# Designing a nanobody against a plant SCP domain

The surface this nanobody covers combines a helix bearing exposed aromatic rings with a neighboring loop, where phenylalanines sit among charged side chains. It belongs to an SCP domain-containing protein from asterids.

Target sequence: MELPLTWDSNLENYAKWWASQRREDCRLRHSFPEGDFKLGENIYWGSGNTWTPTEAVNAWADEQKYYDYASNSCVEGQLCGHYTQIVWKSTRRVGCARVICDSGDVFMTCNYDPPGNYIGEKPY

Starting nanobody (VHH): QVQLQESGGGLVQPGGSLRLSCAASGSTFSNVAMGWYRQTPGNQRELVATIAPFGFTRYADSLKGRFTISRENAENTVYLQMNSLKPEDTAIYYCKYVRLVGGDDFVAYWGQGTQVTVSS

Backbone model:
Amino acid sequence: MELPLTWDSNLENYAKWWASQRREDCRLRHSFPEGDFKLGENIYWGSGNTWTPTEAVNAWADEQKYYDYASNSCVEGQLCGHYTQIVWKSTRRVGCARVICDSGDVFMTCNYDPPGNYIGEKPY
Amino acid sequence: QVQLQESGGGLVQPGGSLRLSCAASGSTFSNVAMGWYRQTPGNQRELVATIAPFGFTRYADSLKGRFTISRENAENTVYLQMNSLKPEDTAIYYCKYVRLVGGDDFVAYWGQGTQVTVSS
């Protein structure tokens, strides 16, 4: 990890707010997806209430195995965007939160600033 | 229904300052994003600044720190402090209010606009 992210309490508070909005439905949905208001955002849903935030972060980071840097592309049928946001060249700060939903499942979100994943740019 | 009231526009000399206000009524402010946009004749509205819940701000690159957006949730008001104004900042400035309804839908409202004119 060449560019460490700094934990930001304001991003954490934003993440707490968004997670609380998902408590009733636990749907895997991004906050404010319109471009003018967006932050970088990784979201995760886990069945049952025993998995950890570390497991979510590892799942996101493991997308690296599907990412091809030379073509800036992802293996068909897979996701790479969580990984590329985590390692995004200009991103400096992160904050995360999770909620146990009414269903008993867990919703987790992390927000990143400055945002990454601009179309047509490589993460590093 | 949200009503937006912009104020603070006017005529100012180059290098001067103005503070725009946008007061929202009819809704709580806590889960609301707000922004300022501007429009010159013949062009689309362009982003000036946004402020998300919990105070995350974003600015158009061209403003280079001359403008500051802030919010006062107790007053349901967002502000745009504009310093070092230039003639090219002349435009109608619009407030935009975006809220999440029902945890699922974004609903946007626009104010009527306030004129800012920068000329000697």

Every structure here is a computer model, and every effect on binding is predicted from those models rather than measured. Residues are numbered sequentially along each chain, not by an antibody scheme. Each design is compared with its parent, the best design so far. Mutations are always in the nanobody, whose binding loops are CDR1, CDR2 and CDR3.

1. What do L100D, D104L and F106E do together in CDR3? Prediction: the design underperforms the parent in silico. Originally, L100 rests against target W18 and Q21, D104 forms a salt bridge with target R29, and F106 covers target S31, F32 and P33. The variant has no reliable pose. Charging hydrophobic contacts and removing a charge pair could both be costly, but no single mutation can be blamed.

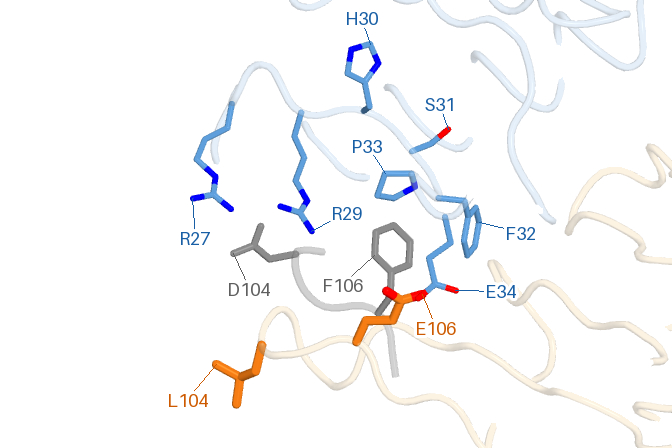
F106E and D104L, overlaid on the parent's pose near target R29, F32 and P33, with old side chains in gray, new ones in orange and target residues in blue. Each close-up shows one of several predicted models, with close polar atoms joined by dashes; the text counts only contacts that most of the models share.

2. How does R58F fare in CDR2? Prediction: it ranks lower. The parent's arginine donates a hydrogen bond to the backbone of target K38, something a phenylalanine side chain cannot do. That loss may matter, although the new complex is too uncertain to show it.

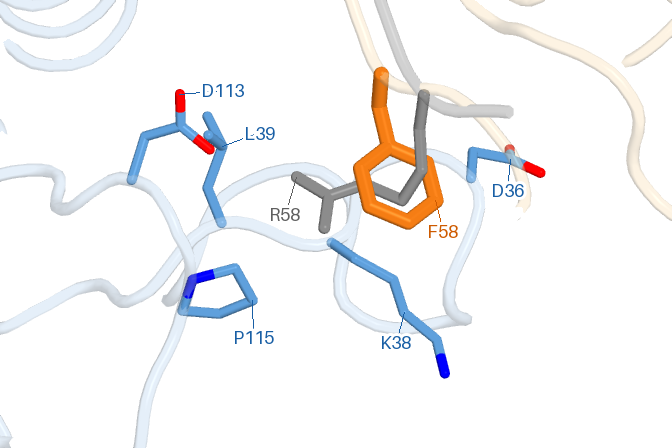
R58F beside target D36, K38 and D113.

3. What about F54L, also in CDR2? Prediction: leucine underperforms phenylalanine. F54 lies along the target helix, against N13, Y14 and W17. The variant cannot be placed with confidence, but a broad, flat ring plausibly suits these aromatic neighbors better than a smaller, branched chain.

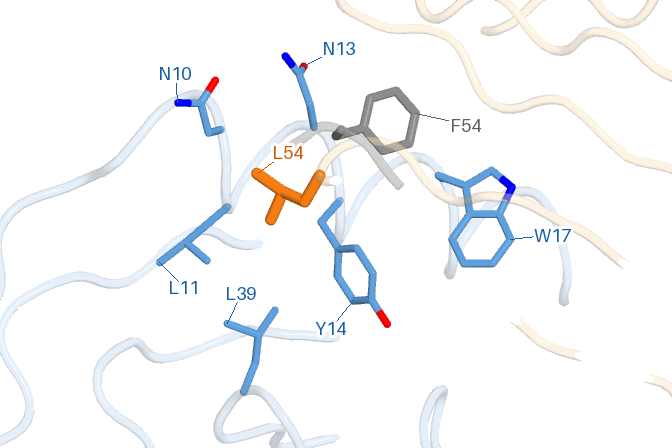
F54L with target N13, Y14 and W17.

4. Where does the CDR2 mutation F56N rank? Prediction: lower than the parent. F56 spans target N10, L11 and Y14 on the helix and L39 on the loop. No dependable pose emerges with asparagine, which is probably too small and polar for this largely hydrophobic patch.

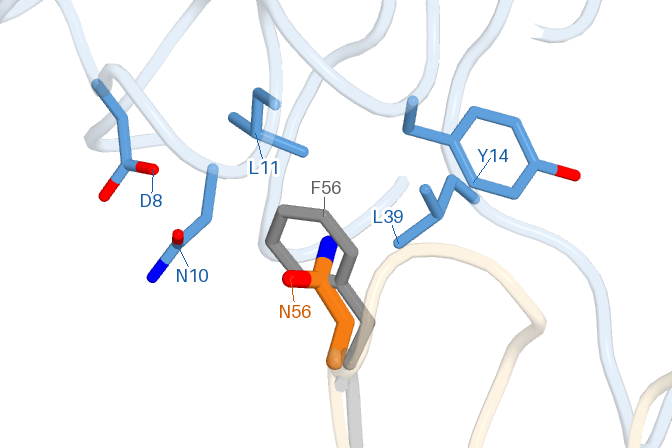
F56N, overlaid on the parent's pose near target N10, L11, Y14 and L39.

5. And F56W at the same position? Prediction: this design also underperforms. Tryptophan keeps the aromatic character that faces target L11, Y14 and L39 in the parent, yet its placement is unresolved. Being aromatic is apparently not enough, and size or shape may matter too.

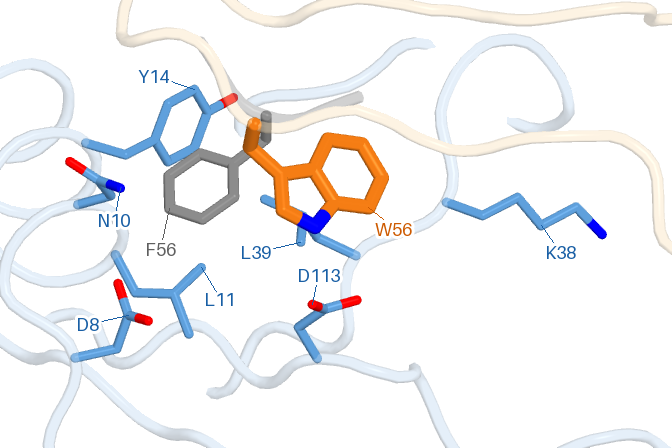
F56W among target L11, Y14 and L39.

6. What happens with P53Y in CDR2? Prediction: the design ranks lower, so the starting sequence remains the parent. P53 nestles against target Y14 and F32. Tyrosine could crowd that space or relax a loop that proline holds in shape, but there is no trustworthy pose to settle the matter.

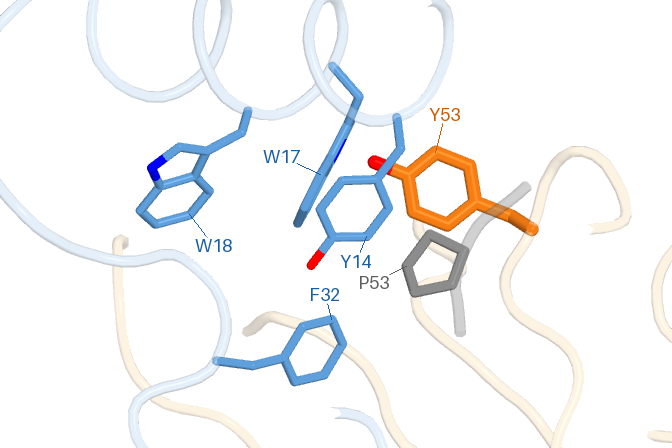
P53Y near target Y14, W17, W18 and F32.

7. How does N31E fare in CDR1? Prediction: it outperforms the parent by a wide margin and is carried forward. N31 already leans on target W17. Glutamate keeps that contact and adds a hydrogen bond to the same residue. Its longer reach and its carboxylate, a good partner for tryptophan's ring NH, offer a plausible explanation.

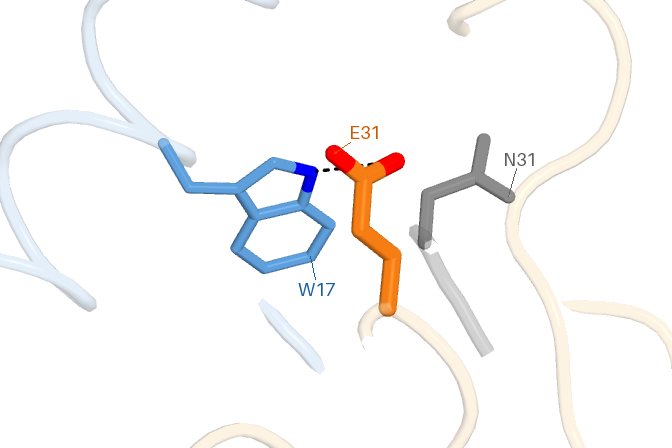
N31E next to target W17.

8. What comes of combining T28N and M34L in CDR1 with A52L in CDR2? Prediction: the design ranks higher and becomes the parent, with all three mutations. Position 28 has no persistent target contact before or after, and position 34 only grazes target F37 either way. A52 also just brushes F37, whereas L52 fits against target Y14, F32, F37 and L39. Filling this hydrophobic space between helix and loop is a possible reason, though A52L is not tested alone.

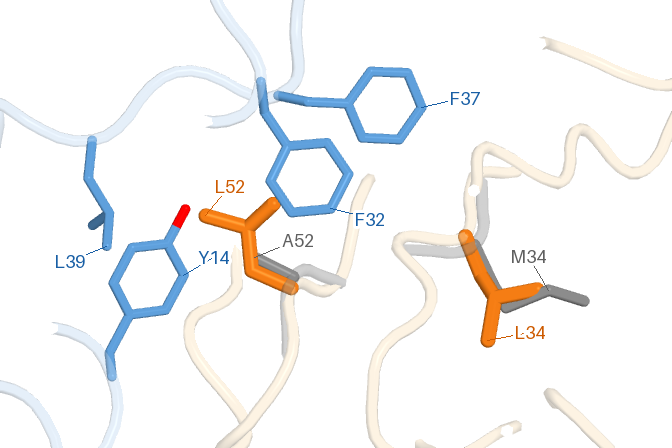
A52L and M34L with target Y14, F32, F37 and L39.

9. What does F106L do in CDR3? Prediction: it ranks far lower. In this parent, F106 touches target W18, S31, F32 and P33, while leucine reaches only F32 and P33. Elsewhere, T50 loses its hydrogen bond to the backbone of target D36, L52 parts from target F32, and F54 from target Y14. New contacts, including a salt bridge from R58 to target D113, apparently fail to compensate. The ring may help seat the wider interface.

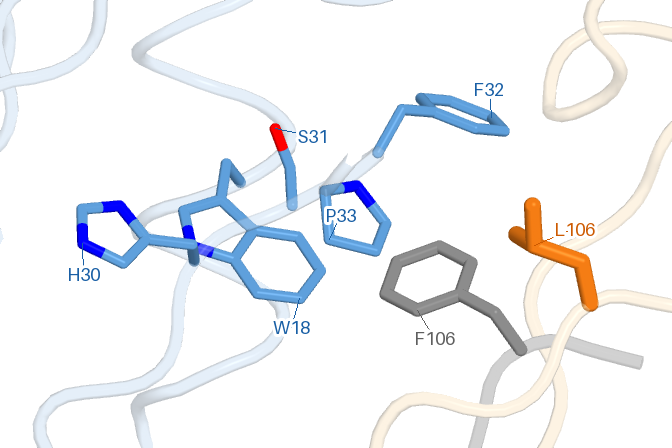
F106L beside target W18, S31, F32 and P33.

10. How about G102R, in the same loop? Prediction: arginine outperforms glycine in silico, and this design is the new parent. Neither residue makes a lasting contact with the target, so the contacts do not explain the gain. Replacing a flexible glycine might restrain the loop, but that is conjecture.

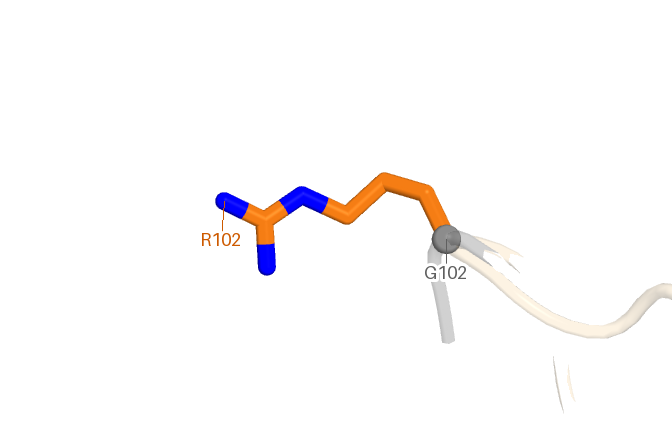
G102R, with no target residue close enough to draw.

11. Where does a design with A33E in CDR1 plus K96R and F106Y in CDR3 land? Prediction: far lower than the parent. Before the change, A33 sits against target F32 and F37, K96 pairs with target E34 and touches F37, and F106 links the target's helix and loop. The variant's binding mode is uncertain. Pressing a carboxylate against phenylalanines could be costly, but its effect cannot be separated from the others.

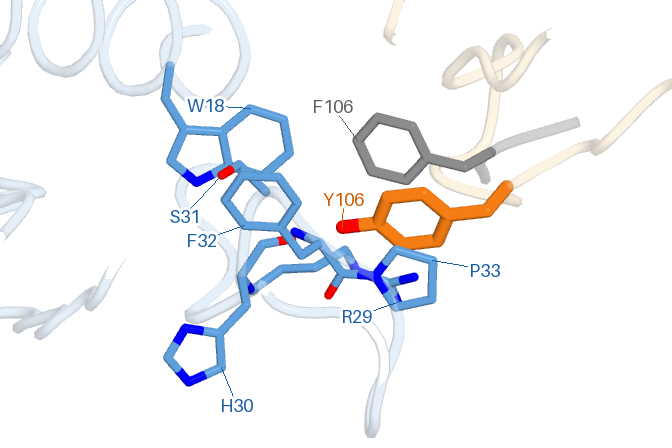
F106Y near target W18, R29, F32 and P33.

12. What does F106Y do alone? Prediction: it underperforms the parent. Tyrosine keeps target F32 and P33 and hydrogen-bonds to the F32 backbone, but gives up target W18 and S31. R102 gains a salt bridge with target E24, while K96 loses its own with target E34. The new polar contacts seem to be worth less than those they displace.

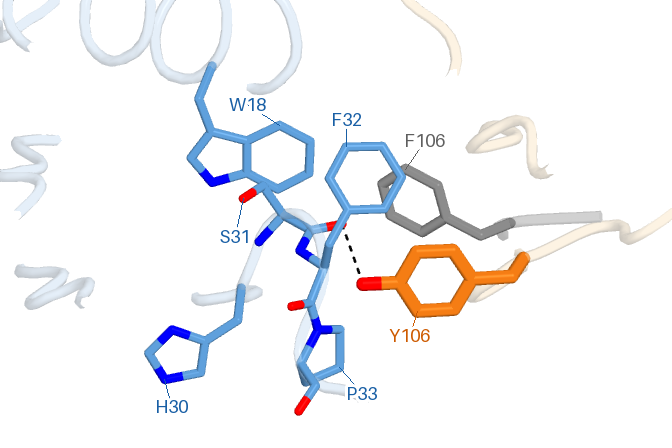
F106Y with target W18, S31, F32 and P33.

13. What follows from F56I in CDR2 together with L100R and F106L in CDR3? Prediction: the design ranks about level with the parent, which stays in place. I56 touches the same target residues as F56. R100 keeps target W18 and trades Q21 for a hydrogen bond to the backbone of target S31, while L106 retains only target F32. D104 gains a salt bridge with target R22, but T50's hydrogen bond to target D36 and K96's salt bridge with target E34 disappear. Gains and losses may roughly cancel.

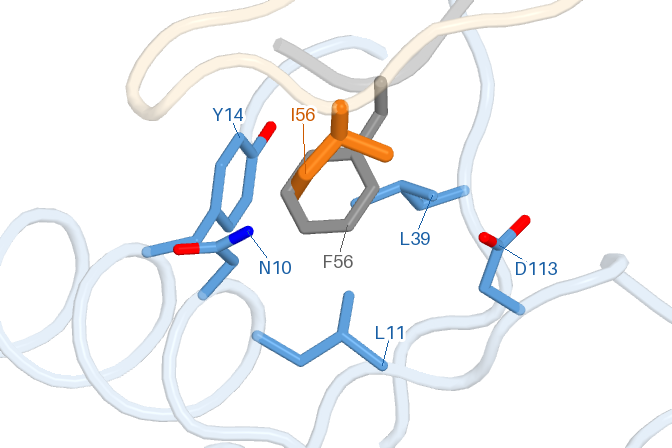
F56I among target N10, L11, Y14 and L39.

14. How does F106L alone fare now that the parent carries R102? Prediction: it ranks lower. Leucine holds on to target F32 but loses W18, S31 and P33. Nearby L100 slips away from target Q21, while P53 picks up target W17. The penalty is milder than in design 9, but in both backgrounds leucine appears to cover too little of this surface.

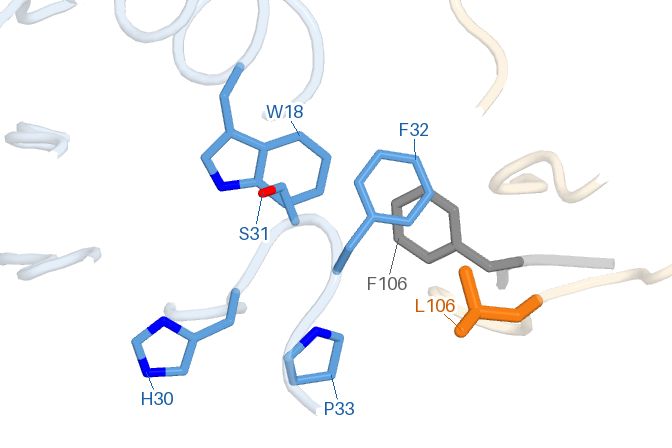
F106L near target W18, S31, F32 and P33.

15. What about P53M and F54R in CDR2 with L100T in CDR3? Prediction: the combination underperforms badly. All three parent residues lie against target aromatics: P53 on Y14 and F32, F54 on Y14 and W17, and L100 on W18. Disrupting that packing is a reasonable explanation, but no credible pose is available and the individual effects are unknown.

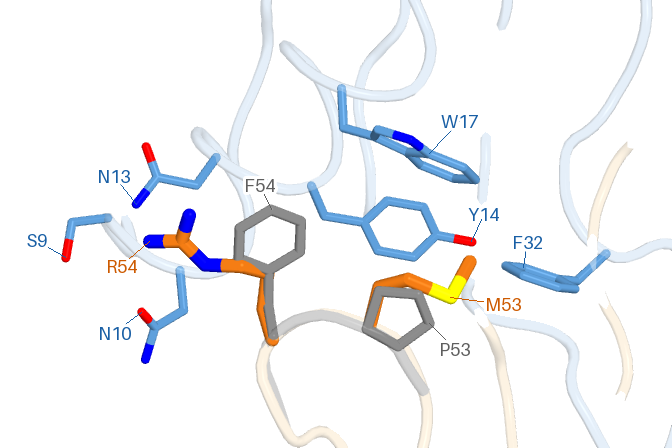
F54R and P53M, overlaid on the parent's pose near target N13, Y14, W17 and F32.

16. What does L100R do by itself? Prediction: it ranks far lower. Arginine keeps leucine's contact with target W18, loses Q21, and hydrogen-bonds to the backbone of target H30 and S31. It also brings its positive charge close to target R29. Meanwhile, K96 loses its salt bridge with target E34, V98 leaves target F32, and F106 leaves target W18. Repulsion and disturbed packing may outweigh the new bonds. Design 13 carries the same arginine without an overall penalty, so the cost seems to depend on the surrounding residues.

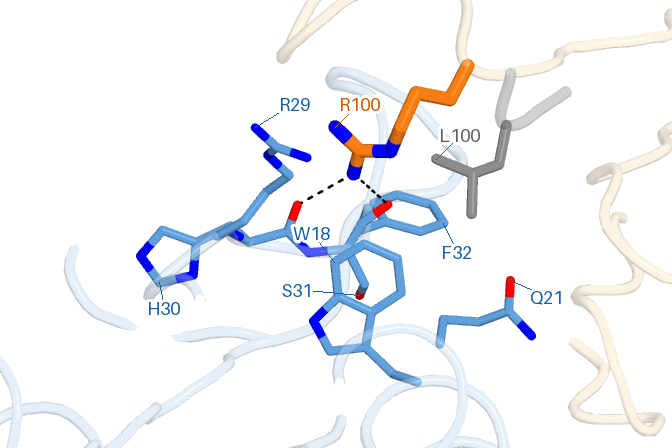
L100R beside target W18, Q21, R29, H30 and S31.

The best overall is design 10, which carries T28N, N31E, M34L, A52L and G102R. It ranks far higher than the starting nanobody, and its interface is predicted with confidence.

Final sequence: QVQLQESGGGLVQPGGSLRLSCAASGSNFSEVALGWYRQTPGNQRELVATILPFGFTRYADSLKGRFTISRENAENTVYLQMNSLKPEDTAIYYCKYVRLVRGDDFVAYWGQGTQVTVSS

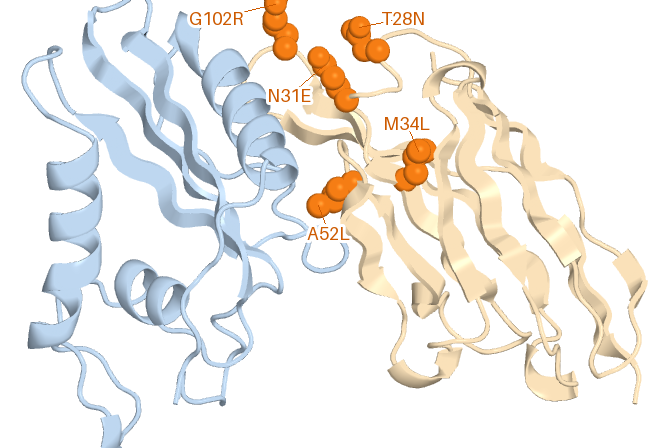
The whole final complex, with the target in pale blue, the nanobody in pale orange and side chains that differ from the start as orange spheres.

So what does this target want from a binder? The predictions favor close hydrophobic packing over its aromatic residues Y14, W17, W18, F32 and F37. The nanobody's CDR2 supplies this through leucine at 52, proline at 53 and phenylalanines at 54 and 56, with isoleucine at 56 tolerated in one combination. Small A33 and V98 meet the target's loop phenylalanines, and L100 meets its W18. At binder position 106, phenylalanine is preferred to both leucine and tyrosine, perhaps because it reaches helix and loop together.

Around that core, the predictions favor matched polar partners. Glutamate at binder position 31 gives the largest gain, although its hydrogen bond to target W17 is absent from the final model, where only the packing remains. That model pairs binder K96 with target E34 and binder D104 with target R29, while binder Y37 and T50 hydrogen-bond to target D36. Arginine is also preferred to phenylalanine at 58 and to glycine at 102, for reasons the final contacts do not reveal.

The predictions generally disfavor putting polar or charged side chains into the hydrophobic contacts, including a lone change to arginine at binder position 100, near target R29. They also disfavor tyrosine at 53, leucine at 54 and tryptophan at 56. On this surface, an added hydrogen bond looks most promising when the existing packing survives.